Substitutions in a minibinder against a DUF465 domain-containing protein

The target is a DUF465 domain-containing protein from Bacteria candidate phyla.

Target sequence: MRSILRENNNFQKFSRYCEEKESIEKELNDLSISDGKKEDGKKEKLEKRLRHLKKEVSELAIILQNEIKLL

Starting binder sequence: SEEEEEESEEEESEEDKQLMLILIQMMYLQLVDAIIDEMQDILANPDELGEEDAEEELAAAKEQLKKAQKEKEAMKAKIAAQ

In silico complex, binder last:
């Protein structure tokens, strides 16, 4: 039985992307508290990155879910 | 029946396997939740989809959401039965 937690490249990517996603969500929350006119371009860029990460995380989750089913 | 007590020395290994199974099952739920969240985002924001194939993408998201929700409940029931 192979360990999905230690050596699975897709799980490592999933974990990294989830961490980045949470970091971006925090940064966006901080921007919403400040007067954000000076940082409108930054907010839009972060929102686009977040949308991309959510998609990548879900695609990795589908792959990993199927790998776990085969165990 | 007394012969089954020889398995006690391997039960620590079986308890380690059970703990690993629980961890894998909890990871499975985390993965399913990520799928559910993305599908709900797609369905809540259909205007973010391109004009081409938007109806197919929405239909696929609905099917993936339904499947993931069913799989989540099945796994929760499996864990509860352990």
């Amino acid at each position: 039985m192979r360990s999905i937690l230690r050596e699975n490249n897709n799980f490592q990517k999933f974990s990294r992307y989830c961490e980045e996603k949470e970091s971006i969500e925090k940064e966006l929350n901080d921007l919403s508290i400040s007067d954000g006119k000076k940082e409108d371009g930054k907010k839009e860029k972060l929102e686009k990155r977040l949308r991309h990460l959510k998609k990548e995380v879900s695609e990795l989750a589908i792959i990993l879910q199927n790998e776990i089913k085969l165990l | 029946s007394e012969e089954e007590e020889e398995e006690s020395e391997e039960e620590e290994s079986e308890e380690d396997k059970q703990l690993m199974l629980i961890l894998i099952q909890m990871m499975y739920l985390q993965l399913v939740d990520a799928i559910i969240d993305e599908m709900q985002d797609i369905l809540a924001n259909p205007d973010e989809l391109g004009e081409e194939d938007a109806e197919e993408e929405l239909a696929a998201a609905k099917e993936q959401l339904k499947k993931a929700q069913k799989e989540k409940e099945a796994m929760k029931a499996k864990i509860a039965a352990q």

All structures here are computed models, and every binding outcome is predicted from them rather than measured.

1. With M27A/Y28K/Q30N/L31M, predicted association with the target deteriorates sharply. In the starting design, which is the current lead, binder M27 rests against target L5, F11 and I68, and Y28 hydrogen-bonds to target Q65. Binder Q30 and L31 share target F14, with L31 also reaching A61 and L64. The mutant has no reliable modeled placement, and no single substitution can be blamed.

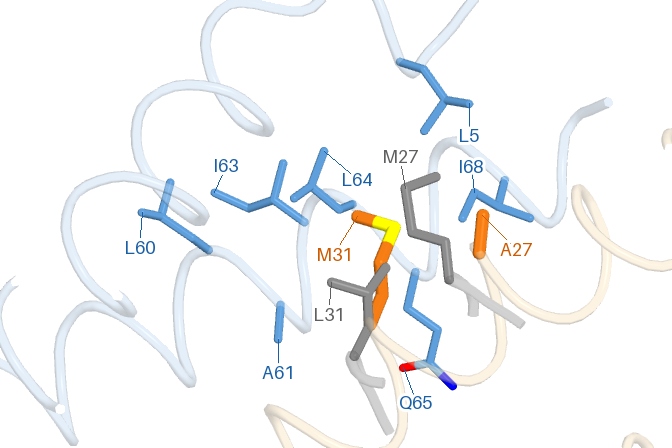
L31M and M27A overlaid on the lead's pose near target L5, A61, L64 and I68, with old side chains gray, new ones orange and target residues blue. Each close-up shows one of several predicted models, with close polar atoms joined by dashes; the text counts only contacts that most of the models share.

2. Here is the prediction for I24L/V32Y/E48A/Q64E: binding is far down. Binder I24, V32 and Q64 only graze target I68, Q65 and I62, respectively, while loop residue E48 forms a salt bridge with target R51. No dependable complex emerges. The missing charge pair or the added bulk at position 32 could contribute, but their effects cannot be separated.

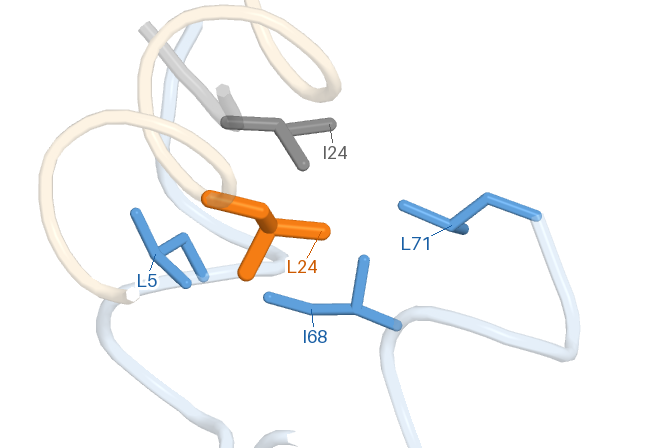
I24L beside target L5, I68 and L71.

3. Following Y28F, the complex shows impaired predicted binding. Binder Y28, on helix 1, both lies against target Q65 and hydrogen-bonds to it. Phenylalanine keeps the packing but lacks the hydroxyl, so the lost hydrogen bond is the likely cost in this background. The current lead stays.

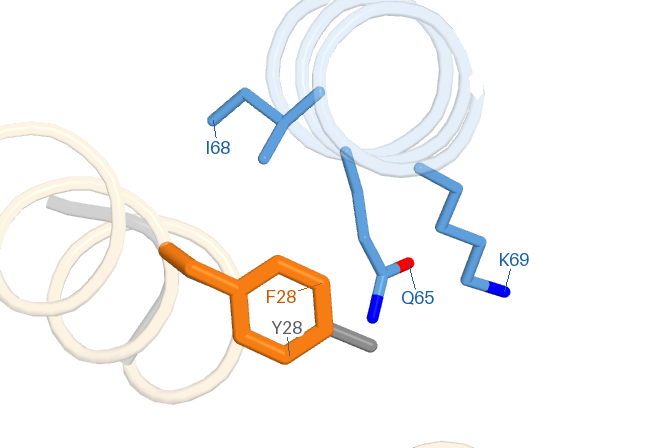
Y28F with target Q65, I68 and K69.

4. With I24H/L31W/I42S/Q64F, modeled association weakens greatly. Binder I24, I42 and Q64 make only glancing contacts, whereas L31 sits among target F14, A61 and L64. Tryptophan may be too large for that space, although the mutant cannot be placed with confidence and the other substitutions may share responsibility.

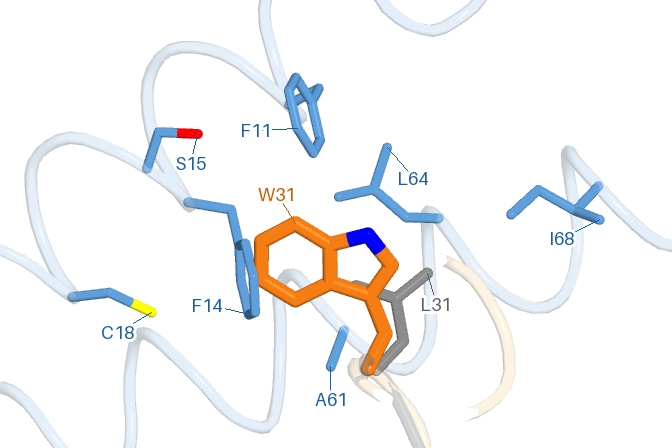
L31W overlaid on the lead's pose near target F11, F14, A61 and L64.

5. The call for E38K is that predicted binding is far down. Binder E38, on helix 1, pairs with target R51 and rests against S58. Lysine reverses the charge near target R51, K54 and K55, so repulsion plausibly explains why the model finds no convincing bound arrangement.

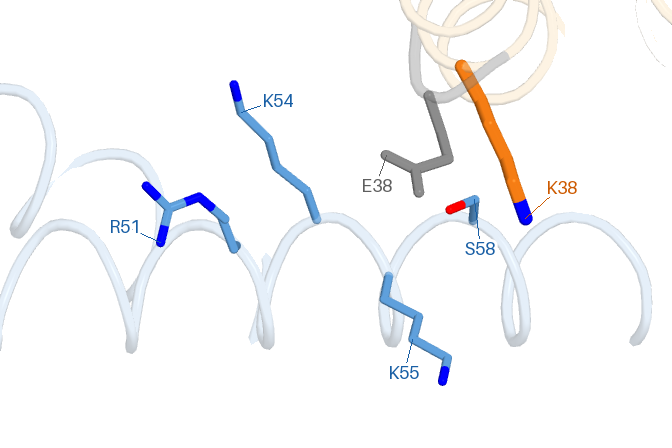
E38K among target R51, K54, K55 and S58.

6. Following E71V, the complex shows severely impaired computed binding. From helix 2, binder E71 hydrogen-bonds to target Q65 and forms a salt bridge with K69. Valine's side chain can do neither, and its branching is less favorable in a helix. Either effect might leave the mutant without a settled pose.

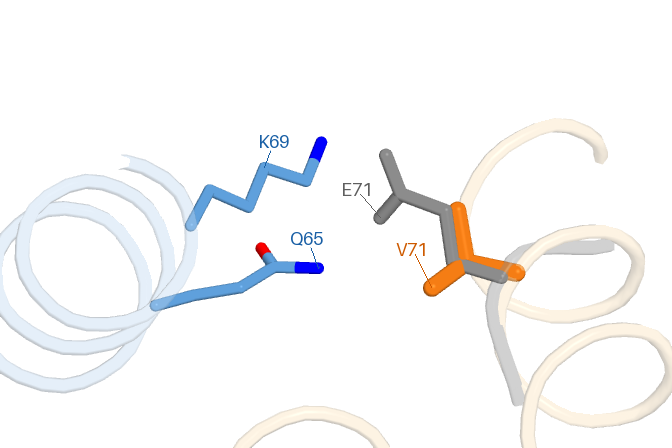
E71V overlaid on the lead's pose beside target Q65 and K69.

7. With K67E, association is predicted to deteriorate. Binder K67, also on helix 2, lies near the similarly charged target K69, so reversing its charge might look helpful. Yet the glutamate makes no lasting contact with the target. The contacts do not explain this loss.

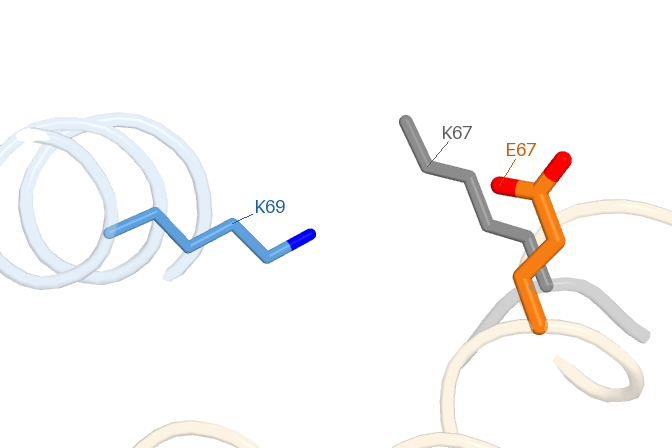
K67E and target K69.

8. Here is the call for E71M: expected binding is sharply down. Methionine is unbranched and comfortable in helices, but it cannot replace the polar links from binder E71 to target Q65 and K69, and no trustworthy complex results. Taken with E71V, this suggests that the loss of glutamate's polar chemistry matters more than side-chain shape.

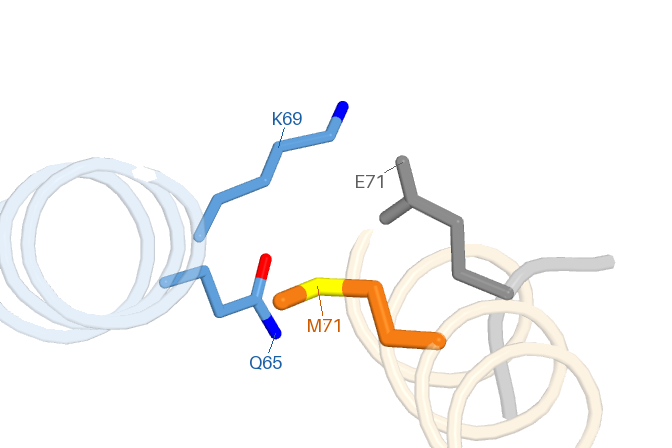
E71M beside target Q65 and K69.

9. Following M27Q/Y28F/D41N/E48D, modeled binding is greatly impaired. The substitutions put an amide against the hydrophobic target L5, F11 and I68, remove the hydroxyl that bonds to target Q65, neutralize the partner of target K54 and shorten that of R51. The mutant's placement is uncertain. Y28F alone costs less, so the others probably add to the damage.

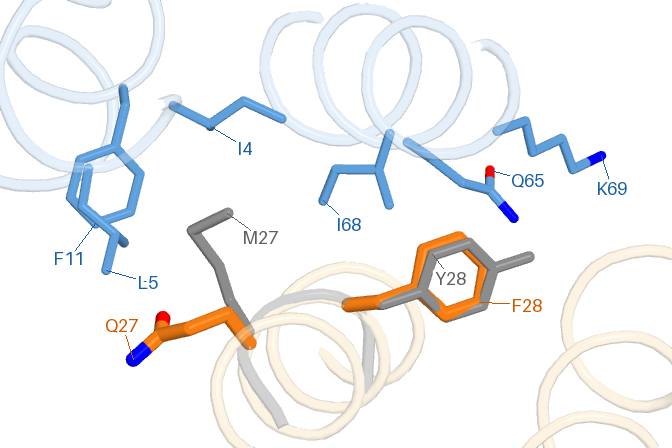
M27Q and Y28F overlaid on the lead's pose near target L5, F11, Q65 and I68.

10. With I24M/Y28V/L31A/I35L, computed association falls steeply. All four positions lie on helix 1. The binder side chains facing target Q65 and the F14 patch shrink, while I35, which contacts target A61 and I62, changes shape. Reduced surface fit is a reasonable inference, but there is no reliable pose to confirm it.

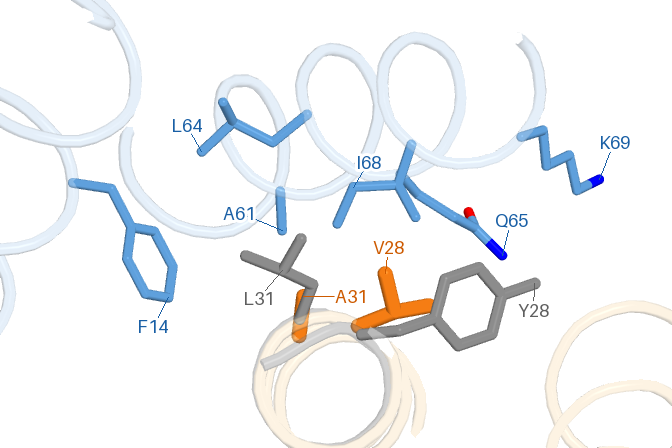
Y28V and L31A overlaid on the lead's pose near target F14, A61, L64 and Q65.

11. For L31A alone, the prediction is that binding is far down. Alanine keeps only a methyl group where binder L31 spans target F14, A61 and L64, and the model no longer settles on a complex. Because alanine suits helices well, lost packing is a likelier cause than a disturbed backbone.

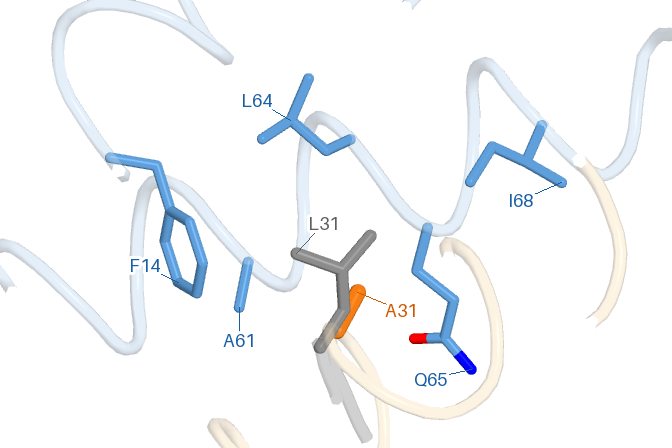
L31A overlaid on the lead's pose among target F14, A61 and L64.

12. Following L31E, the complex shows heavily impaired predicted binding. Glutamate has the reach that alanine lacks, but it brings a charge to the nonpolar target F14, A61 and L64. Stripping water from a carboxylate is costly, which may explain the lack of a credible pose. The starting design is still the current lead.

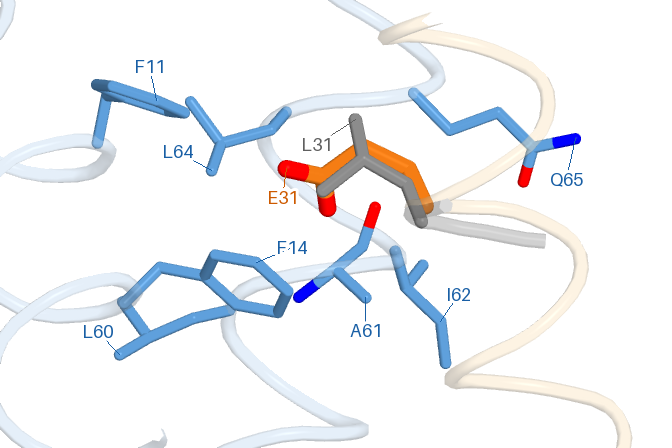
L31E overlaid on the lead's pose among target F14, A61, L64 and Q65.

13. With E38H, predicted association improves greatly. Binder position 38 gives up its salt bridge to target R51, and the histidine lies against K54 and K55 as well as S58. Binder D37 and D41 also gain packing against target K54. A ring can cover the hydrocarbon stems of lysines, and this closer fit seems to outweigh further losses: the hydrogen bond from binder Y28 to target Q65 and the salt bridge from binder E71 to target K69. This mutant becomes the current lead.

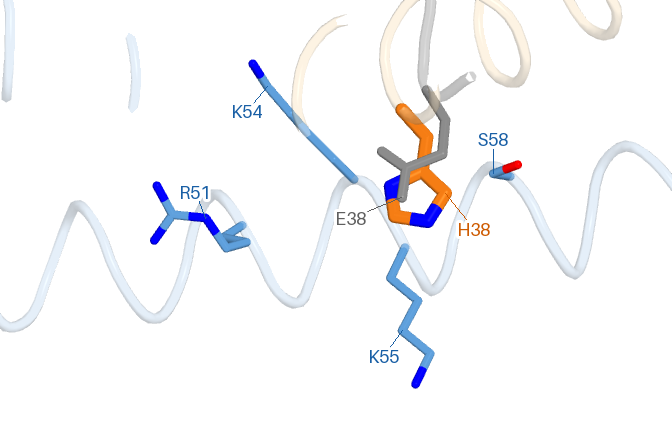
E38H among target R51, K54, K55 and S58.

14. Here is the call for S8A/L23E/M27T/L31Q: computed binding is far down. In the current lead, binder loop residue S8 has no regular partner and L23 only brushes target R2. Binder M27 covers target F11 and I68, and L31 meets target F14, A61, L64 and Q65. The mutant has no clear bound position. Glutamate at 23 or glutamine at 31 may suit this largely nonpolar face poorly, but neither is isolated here.

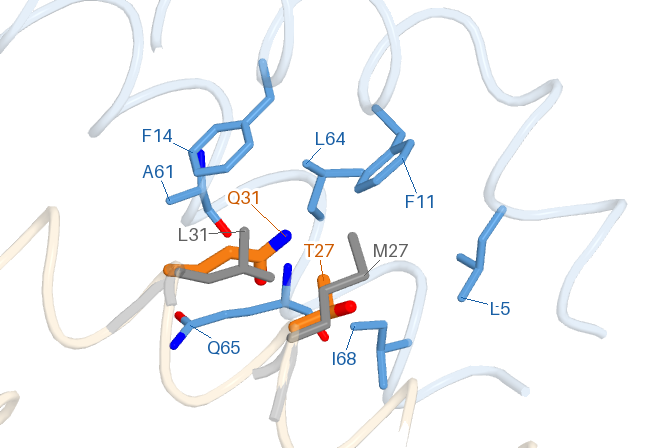
L31Q and M27T overlaid on the lead's pose near target F11, F14, L64 and I68.

15. Following L19M/M27T/Y28F/L31T, the complex shows improved predicted binding. Binder T31 keeps leucine's contacts and adds a hydrogen bond to target Q65, as threonine offers both a methyl and a hydroxyl. Binder T27 retains target F11 and I68 and adds L64, while position 19 remains without a steady partner. Binder F28 still lies against target Q65, and losing the hydroxyl may cost little now that its hydrogen bond is already absent. Elsewhere, binder L23 gains packing with target L5, and H38 gains a hydrogen bond to target S58. The credit belongs to the set, which joins E38H in the current lead.

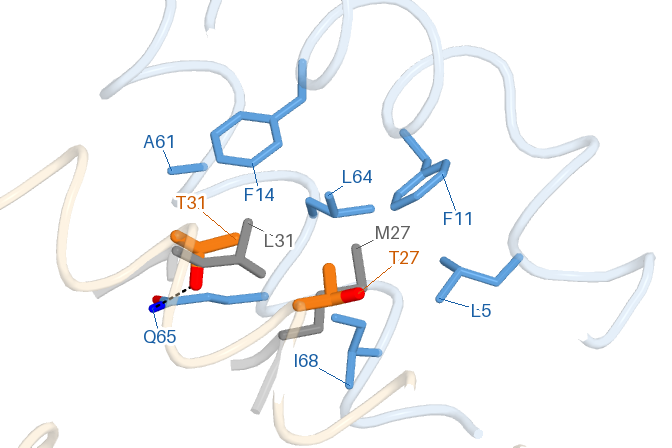
L31T and M27T with target F11, F14, L64, Q65 and I68.

16. With L23E, modeled association deteriorates severely. On helix 1, binder position 23 trades packing against target L5 for a salt bridge with R6, and the binder shifts. Its F28 and T31 now meet target I68, and I35 meets target F14, but I24 leaves target L71 and T27 leaves target L64 and I68. The new contacts apparently fail to repay the disrupted hydrophobic fit. The substitution is not kept.

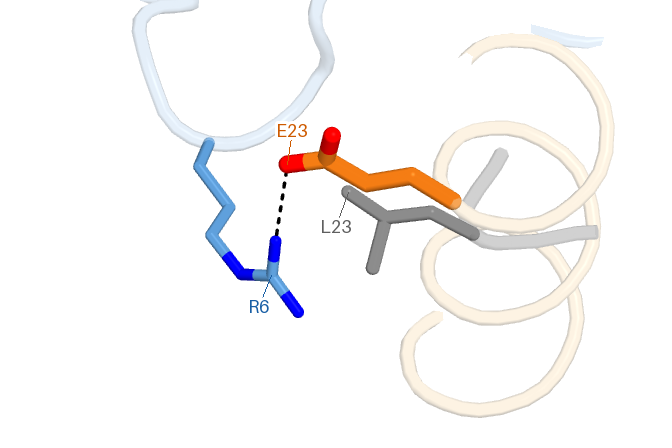
L23E beside target R6, with the old binder overlaid on the new pose.

17. The prediction for I24Y/A34L/D37E/N45D is that binding is sharply down. Binder position 24 moves from target L71 to I68, L34 adds target K21 and V57 to its F14 contact, and E37 keeps salt bridges to target K21 and K54 but loses its packing against K54. In the loop, D45 loses asparagine's hydrogen bond and packing with target R51. Also gone are T27's contact with target L64, H38's hydrogen bond to target S58 and D41's salt bridge to target R51. Larger side chains may disturb the fit, though their individual roles are unresolved. The current lead stands.

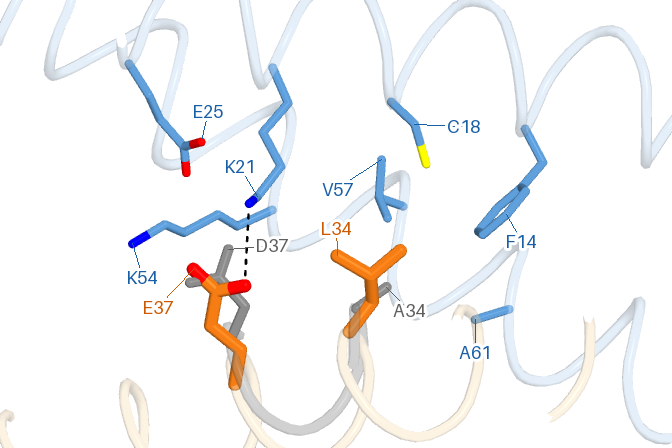
A34L and D37E with target F14, K21, E25, K54 and V57.

The best design overall is mutant 15, which carries L19M/M27T/Y28F/L31T/E38H. It has a confidently modeled interface and is predicted to bind far better than the starting design.

Final binder sequence: SEEEEEESEEEESEEDKQMMLILIQMTFLQTVDAIIDHMQDILANPDELGEEDAEEELAAAKEQLKKAQKEKEAMKAKIAAQ

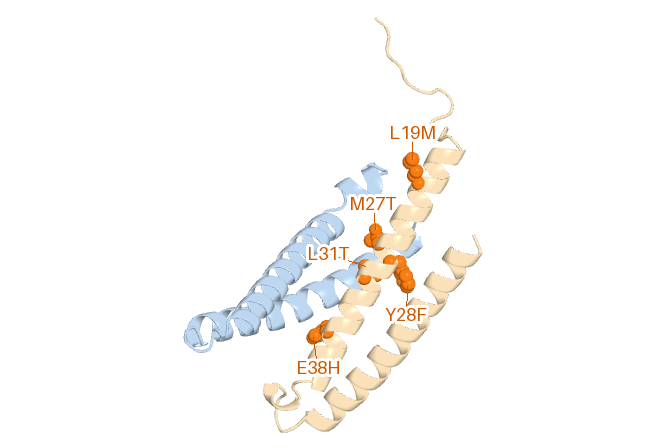
The whole final complex, with the target pale blue, the binder pale orange and side chains that differ from the start as orange spheres.

Against this target, the predictions favor a binder whose first helix covers a hydrophobic patch and continues over a basic one. On the hydrophobic patch, binder L23, I24 and I35 supply nonpolar contacts to target L5, L71, A61 and I62, while Q30 and A34 meet target F14 and F28 meets target Q65. Positions 27 and 31 call for side chains that preserve packing around target F11, F14, L64 and I68. Threonine serves at both, with a hydrogen bond from 31 to target Q65, though its advantage is seen only in combination.

On the basic patch, the predictions favor histidine at binder position 38, the clearest single gain, against target K54, K55 and S58. Around it, the acidic binder D37 and D41 pair with target K21, R51 and K54, and N45 and E48 contact target R51. On helix 2, they favor keeping K67 and E71, at least in the starting background. They disfavor alanine or glutamate at 31, lysine at 38, nonpolar replacements at 71, and a salt bridge at 23 gained at the expense of hydrophobic packing.